# Side-chain changes in a minibinder for GDP-mannose pyrophosphatase

The target is GDP-mannose pyrophosphatase, an enzyme that hydrolyses the sugar nucleotide GDP-mannose. The site of interest spans a helix and nearby loops.

Target sequence: MNAPEQAFQILLETPFFNVIKRGKYFIVTEEHEVNAAVILARNTEGQYLMVQHYRGAIDQDSLELPRGGRKPNETLLETARRELLEETGYIAQSWSFLGKVHTNTSLIRSSVEVYLAVEAVQVTTQTDGETKGTLVYSEEEMKGLIRAGKITDAHTLSAWAMR

Starting binder, 79 residues: NSKEVIRAVKEAHAVYRKVRNTVKSIRKKRGKDPEADRLGKEGKDIIRKAVGAMDADKSRIYRKQLLAVYAQAKAHNAQ

The two are predicted to dock like this:
């Protein structure tokens, strides 16, 4: 850190994030500067793995790429591998880092890392996550869902742009 | 080779499923059960390590650890 010790005020603390004020800025902060991994995963047929999550913040089911937060003592790649298994029941040996995303640069300090997984294979249909199962789409189907406005999650749309 | 890694992780995961299913059975029969919960968490932590590593030799070691957890879960279920 090289920003001088700028004074900030904690306005709200929760178990998952804080809200601070630093000068004129109101900022949501999280435990980690890079807080989560998003997985752009393709199976052995080149189809993309998607999940459906109920998102309380918007009172809707949301069609998204699998993603999740770091656990203690994990690298972000280990997080990505674990979240892929937990949310979809898939594993993959071939992984690459696609980039970093800030989803709201005027408000949210933390970022997420986007990983590509290819040749993913399903090892279970009984997942540990809270998703309603894994949905599999061709690239053309994904383009159609995006054009139709069926995907609104910024993590997902950003990862798609990075493919 | 990547086929060997995938196979080793799948085999470890198969044992993890036995742990998970046994813990689920205990909870269905008995409700809250702190020992079943502990064993389920231990199994979950081990499979997370196998998947995090994606390494054949490590996965074989983790599979043996999962077999030990499974044996404990079976013994607890029999009580």
């Amino acid at each position: 850190m090289n920003a001088p010790e700028q004074a900030f005020q904690i306005l709200l603390e929760t178990p998952f994030f804080n809200v601070i004020k630093r000068g004129k800025y109101f900022i949501v902060t999280e435990e980690h500067e890079v807080n989560a991994a998003v997985i752009l995963a393709r199976n052995t047929e080149g189809q993309y793995l998607m999940v459906q999550h109920y998102r309380g913040a918007i009172d809707q089911d949301s069609l998204e790429l699998p993603r999740g937060g770091r656990k203690p003592n994990e690298t972000l790649l280990e997080t990505a591998r674990r979240e892929l298994l937990e949310e979809t029941g898939y594993i993959a040996q071939s992984w690459s880092f696609l980039g970093k995303v800030h989803t709201n640069t005027s408000l949210i300090r933390s970022s997420v890392e986007v990983y590509l997984a290819v040749e993913a294979v399903q090892v279970t249909t009984q997942t540990d996550g809270e998703t309603k199962g894994t949905l599999v789409y061709s690239e053309e189907e994904m383009k159609g869902l995006i054009r139709a406005g069926k995907i609104t999650d910024a993590h997902t749309l950003s990862a798609w742009a990075m493919r | 080779n990547s086929k060997e890694v995938i196979r080793a992780v799948k085999e470890a995961h198969a044992v993890y499923r036995k742990v998970r299913n046994t813990v689920k059975s205990i909870r269905k029969k008995r409700g809250k059960d702190p020992e079943a919960d502990r064993l389920g968490k231990e199994g979950k932590d081990i499979i997370r390590k196998a998947v995090g590593a994606m390494d054949a030799d490590k996965s074989r070691i983790y599979r043996k650890q999962l077999l030990a957890v499974y044996a404990q879960a079976k013994a607890h279920n029999a009580q």

On the target, Leu85, Ile91, Val121 and Val123 form a hydrophobic patch. Around it lie the charged helix residues Arg81, Arg82 and Glu86, the loop residues Lys71 and Gln93, and a polar loop stretch carrying Thr124, Gln126 and Asp128. The binder meets this surface with helix 1, helix 2 and the loop that follows.

Each trial alters the running best and is compared with it. All structures and outcomes are computed, and none has been checked by experiment.

## Trial 1: Arg17Asp

Arg17, on binder helix 1, only grazes the target's Thr124 and Gln126. With aspartate in its place, predicted binding is stronger, and the change is kept. Asp17 hydrogen-bonds to Thr124, while the binder's Arg20 gains hydrogen bonds to Thr124 and the Gln126 backbone. Removing a long, positive neighbour may let Arg20 settle against this loop.

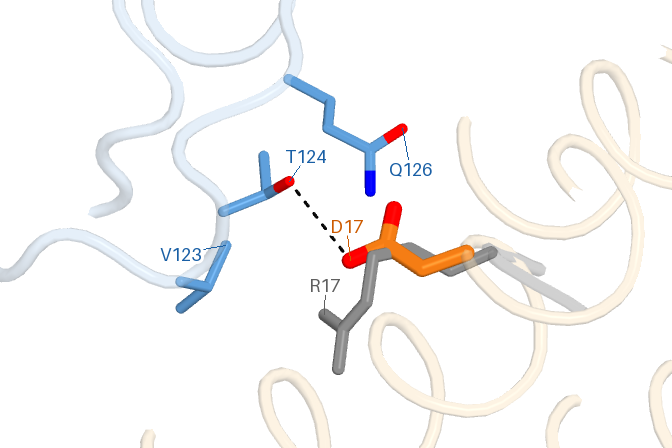
Arg17Asp beside Val123, Thr124 and Gln126, with the old side chain gray, the new one orange and target residues blue. In every panel, a dashed line is a polar contact in that particular model; only those that persist from model to model count as bonds in the text.

## Trial 2: Met54Arg

Met54, in the loop after binder helix 2, rests against the target's Arg81 and Gln93. Computed binding goes down when it becomes arginine, so methionine stays. Arg54 hydrogen-bonds to the Gln93 backbone but brings positive charge close to Arg81, and helix 1 loses contacts with Gln93 and Ile91. Repulsion and poorer packing probably outweigh the new bond.

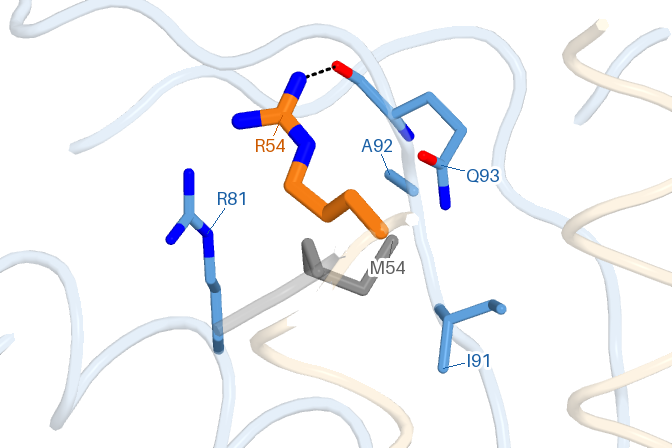
Met54Arg with target residues Arg81, Ile91, Ala92 and Gln93.

## Trial 3: Lys44Ala

Lys44, on binder helix 2, touches the target's Asp128. Trimming it to alanine leaves predicted binding about the same, and the running best keeps lysine. Ala44 makes no lasting contact with the target, which suggests that the lysine contributes little in this setting.

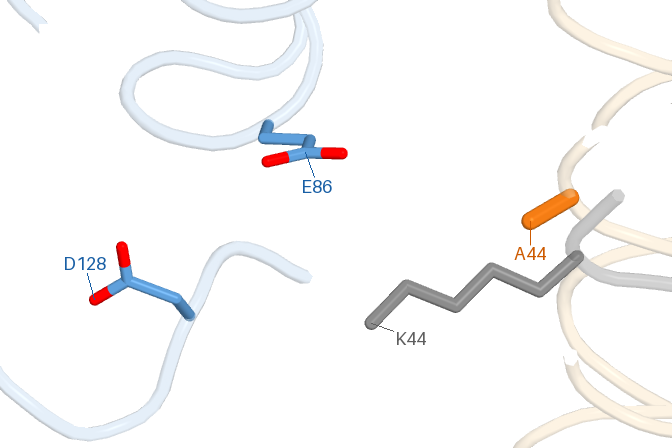
Lys44Ala with target residues Glu86 and Asp128.

## Trial 4: Arg20Leu and Met54Val

Leucine replaces Arg20 on binder helix 1, and valine replaces Met54. The arginine forms a salt bridge with the target's Asp128 and hydrogen-bonds to Thr124 and Gln126, while the methionine lies against Arg81 and Gln93. Predicted binding is far weaker, and both changes are dropped. The binder cannot be placed reliably, so there are no new contacts to interpret, and the loss cannot be divided between the changes.

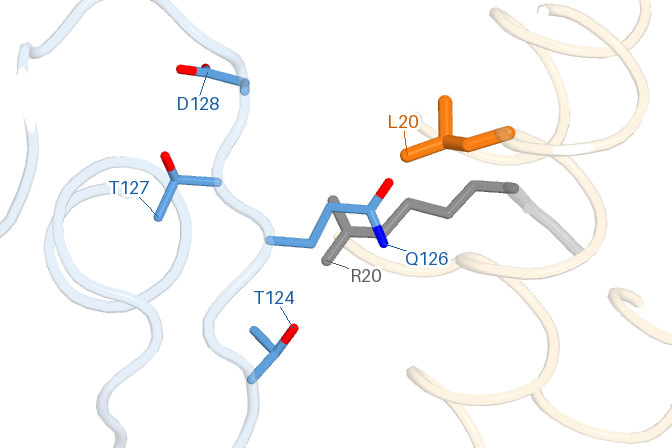
Arg20Leu with target residues Thr124, Gln126, Thr127 and Asp128.

## Trial 5: Lys10Ala and Arg48Asp

Lys10 on binder helix 1 becomes alanine, and Arg48 on helix 2 becomes aspartate. The lysine touches the target's Val123, and the arginine pairs with Glu86 while crowding the positive Lys71 and Arg82. Computed binding goes up, and both changes join the running best.

Ala10 still touches Val123. Asp48 forms a salt bridge with Lys71 and rests against Arg82, although it is near the negative Glu86. The binder's Lys44 now pairs with Glu86, coming close to Lys71 as it does. Better charge matching is a plausible explanation, but neither change is tested alone.

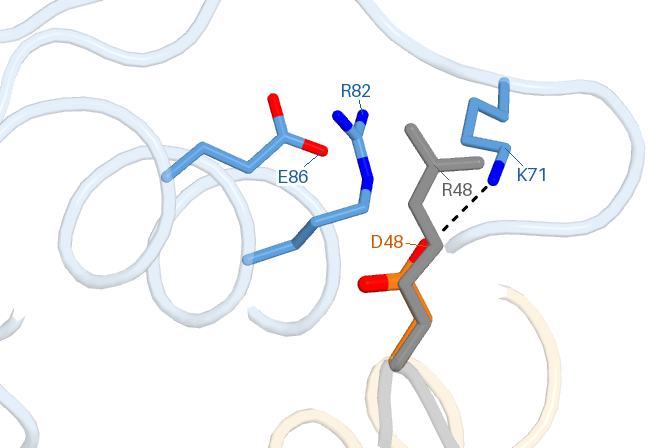
Arg48Asp with target residues Lys71, Arg82 and Glu86.

## Trial 6: Val9Ile and Arg20Leu

On binder helix 1, Val9 becomes isoleucine and Arg20 becomes leucine. The valine touches the target's Ile91, and the arginine engages Thr124, Gln126 and Asp128. The variant is inferior by the score and is set aside. Ile9 keeps the Ile91 contact, whereas Leu20 merely leans on Gln126. The lost polar contacts are the likelier cause, though isoleucine may contribute.

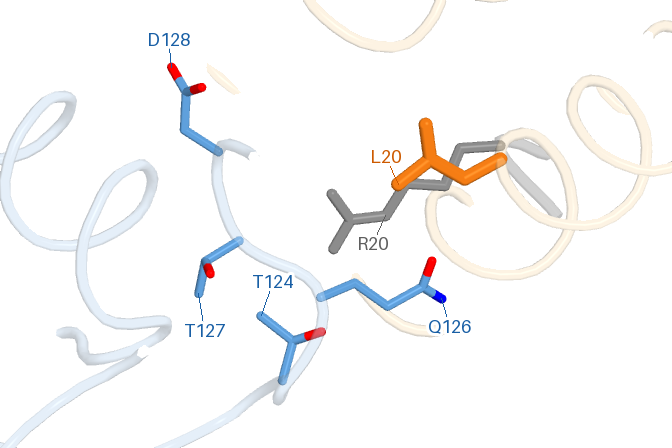
Arg20Leu near the target's Thr124, Gln126, Thr127 and Asp128.

## Trial 7: Asp17Ser

The binder's Asp17 hydrogen-bonds to the target's Thr124. With serine there, computed binding is essentially level, and aspartate is retained. Ser17 only brushes Gln126, and the binder's Arg20 loses its hydrogen bonds to Thr124 and Gln126. These bonds therefore seem dispensable, and the gain in trial 1 may owe more to removing arginine than to adding aspartate.

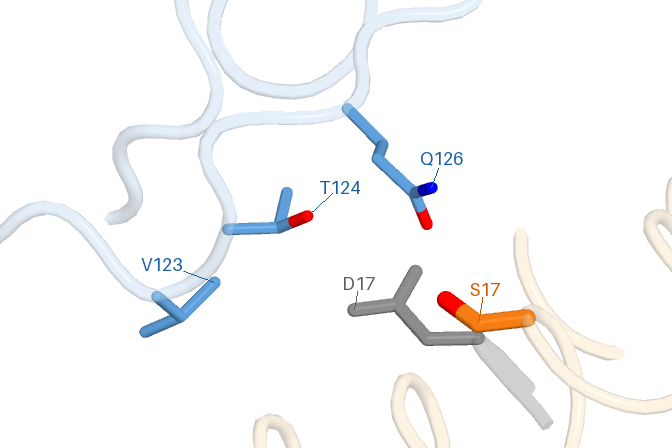
Asp17Ser with target residues Val123, Thr124 and Gln126.

## Trial 8: Lys44Arg and Met54Glu

The binder's Lys44, paired with the target's Glu86, becomes arginine, and Met54, lying against Arg81 and Gln93, becomes glutamate. Together the changes are expected to hurt greatly, and neither is kept.

Arg44 forms salt bridges with Glu86 and Asp128, while Glu54 pairs with Arg81 and hydrogen-bonds to the target's Trp95. These contacts look favourable, and the small losses elsewhere do not readily explain the result. Charged groups pay a price for shedding water, which could matter at position 54, but the two effects are not separated.

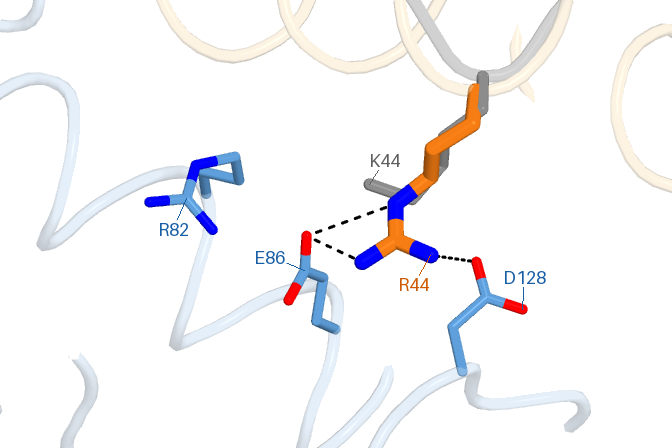
Lys44Arg with target residues Arg82, Glu86 and Asp128.

## Trial 9: Arg20His

Histidine replaces the binder's Arg20, which reaches the target's Thr124, Gln126 and Asp128. Predicted binding is weaker, so arginine remains. His20 finds no stable partner on the target. Being shorter and mostly neutral, it probably lacks both the reach and the charge to pair with Asp128.

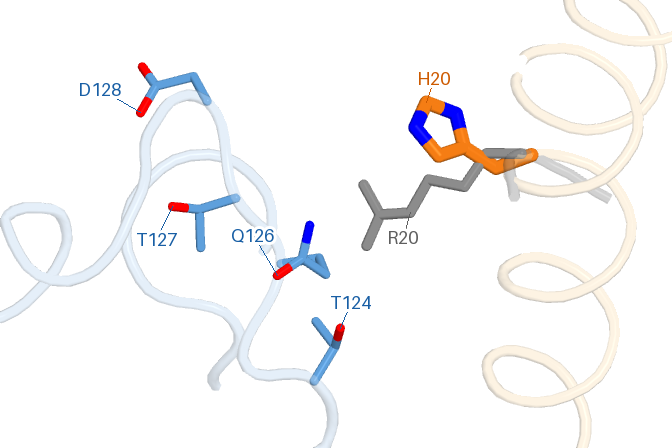
Arg20His with target residues Thr124, Gln126, Thr127 and Asp128.

## Trial 10: Arg20Glu

The same arginine, salt-bridged to the target's Asp128, now becomes glutamate. Computed binding goes down, and the change is discarded. Glu20 makes only a glancing contact with Gln126. Leucine, histidine and glutamate all forfeit the salt bridge, which suggests that this position needs a long, positive side chain.

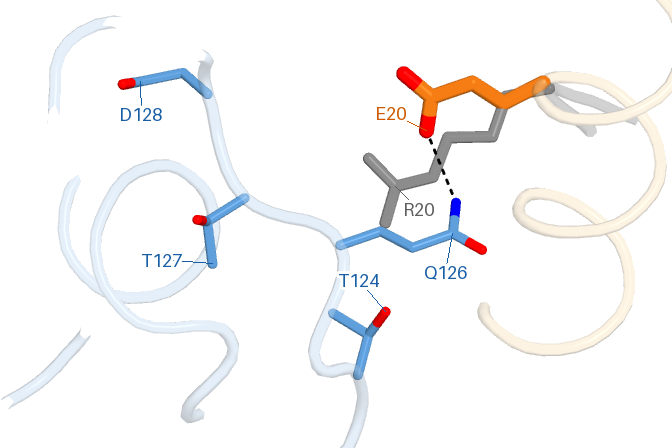
Arg20Glu with target residues Thr124, Gln126, Thr127 and Asp128.

## Trial 11: Val9Phe

Val9, on binder helix 1, touches only Ile91 in the target's hydrophobic patch. The phenylalanine variant is superior by the score and becomes the running best. Phe9 spans Leu85, Ile91 and Val123, and the binder's Met54 gains a contact with Ile91 as Val51 loses its own. The larger ring probably buries nonpolar surface that valine leaves uncovered.

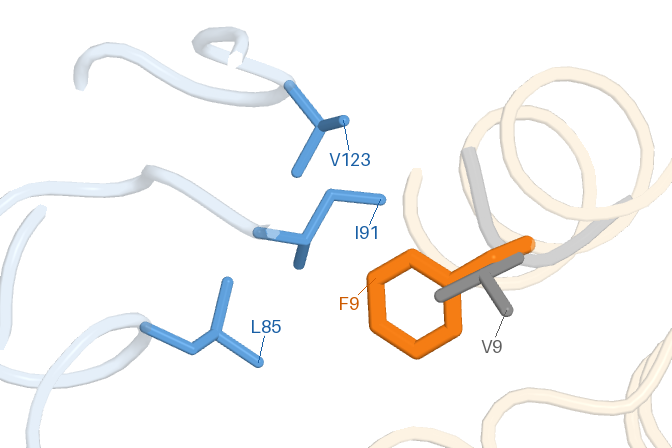
Val9Phe with target residues Leu85, Ile91 and Val123.

## Trial 12: Val51His

Val51, on binder helix 2, sits against the target's Arg81, Arg82 and Leu85. Histidine here is expected to hurt, and valine stays. His51 touches Arg81, Leu85 and Ile91 but not Arg82, and the binder's Asp48 loses its salt bridge with Lys71. The bulkier, more polar ring may disturb the seating of helix 2.

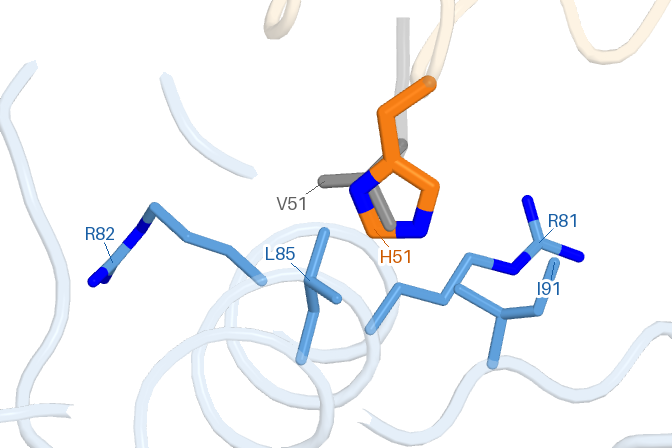
Val51His with target residues Arg81, Arg82, Leu85 and Ile91.

## Trial 13: Val5Lys

Val5, early in binder helix 1, lies against the target's Gln93. Changing it to lysine makes predicted binding weaker, so the running best stands. Lys5 holds no steady contact, and the binder's Met54 also parts from Gln93. A compact nonpolar side chain seems to support this corner better than a flexible, charged one.

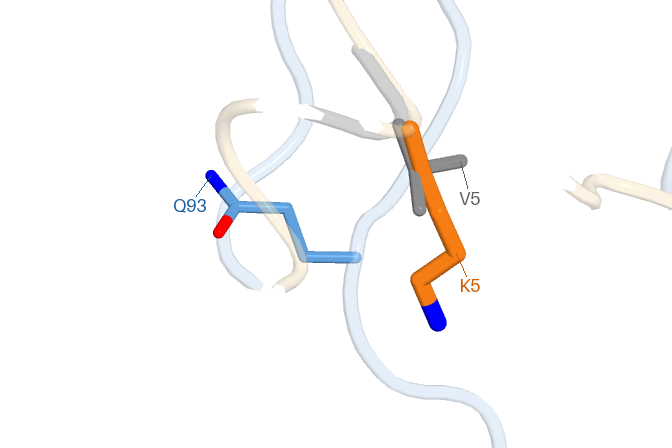
Val5Lys with target residue Gln93.

## Trial 14: Asp17Tyr

Tyrosine replaces the binder's Asp17, the hydrogen-bond partner of the target's Thr124. Computed binding goes down sharply, and aspartate is kept. Tyr17 lies against Thr124 and Gln126 and bonds to the Gln126 backbone, which Arg20 no longer does. The binder's Phe9 and Ala10 both lose contact with Val123, so the large ring may wedge helix 1 away from the hydrophobic patch.

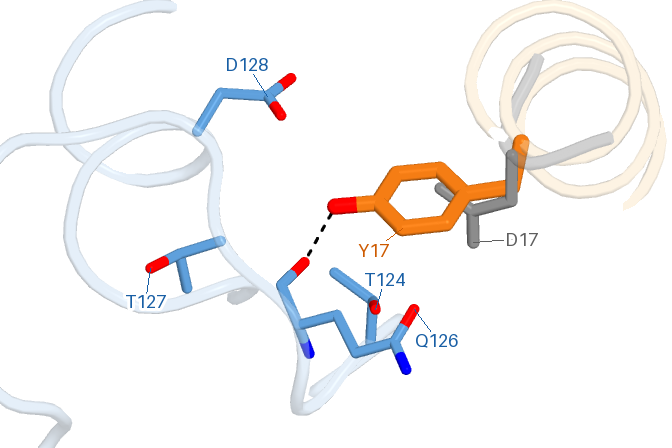
Asp17Tyr with target residues Thr124, Gln126, Thr127 and Asp128.

## Trial 15: Ser2Thr and Phe9Ser

On binder helix 1, Ser2 becomes threonine and Phe9 becomes serine. Ser2 touches the target's Gln93, and Phe9 covers Leu85, Ile91 and Val123. The variant is far inferior by the score, and neither change is carried forward. No trustworthy arrangement of the complex emerges. Loss of the aromatic ring is the more plausible cause, although a role for threonine cannot be excluded.

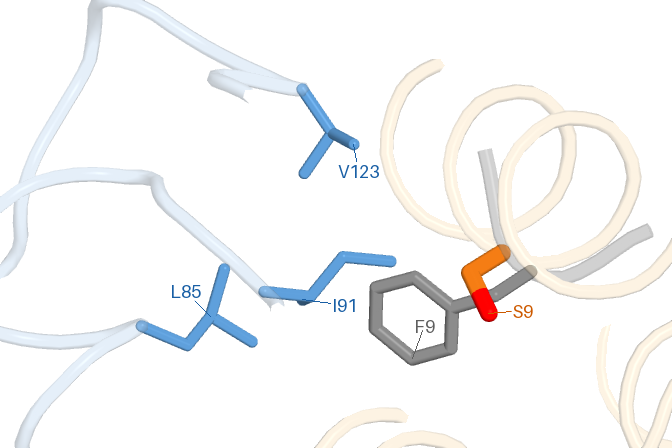
Phe9Ser with target residues Leu85, Ile91 and Val123.

## The final design

The best design overall carries Val9Phe, Lys10Ala, Arg17Asp and Arg48Asp. Its predicted binding is far stronger than that of the starting binder, and its interface is modelled with confidence.

Final sequence: NSKEVIRAFAEAHAVYDKVRNTVKSIRKKRGKDPEADRLGKEGKDIIDKAVGAMDADKSRIYRKQLLAVYAQAKAHNAQ

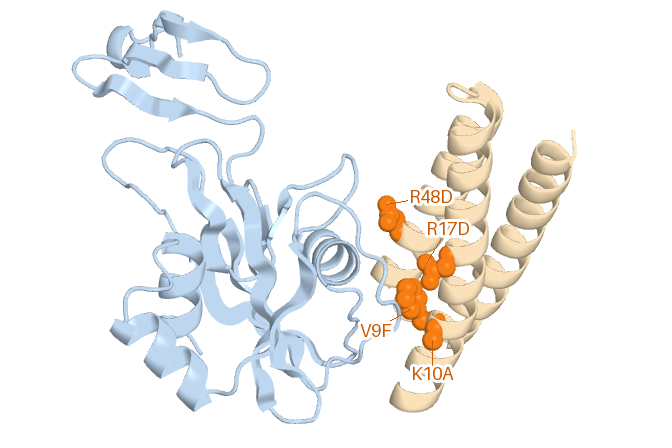
The final complex, with the target pale blue, the binder pale orange and side chains that differ from the start as orange spheres.

## What this target wants from a binder

The predictions favour a nonpolar centre, with a large hydrophobic side chain such as phenylalanine at binder position 9 covering the target's Leu85, Ile91 and Val123. The binder's Ile6, Ala10 and His13 also touch this patch. Compact valines suit positions 5 and 51, and no variant that replaces Met54 matches the design it came from.

At the edges, the predictions favour arginine at binder position 20, facing the target's Asp128, and a small polar residue such as aspartate or serine at 17. Aspartate at 48 and lysine at 44 complement the target's Lys71 and Glu86, although the evidence for Asp48 comes from a paired change.

The choices to avoid are bulky side chains at 17, loss of the arginine at 20, lysine at 5, histidine at 51 and positive charge at 54 beside the target's Arg81. Added salt bridges and hydrogen bonds do not by themselves ensure stronger predicted binding, especially when packing is lost elsewhere.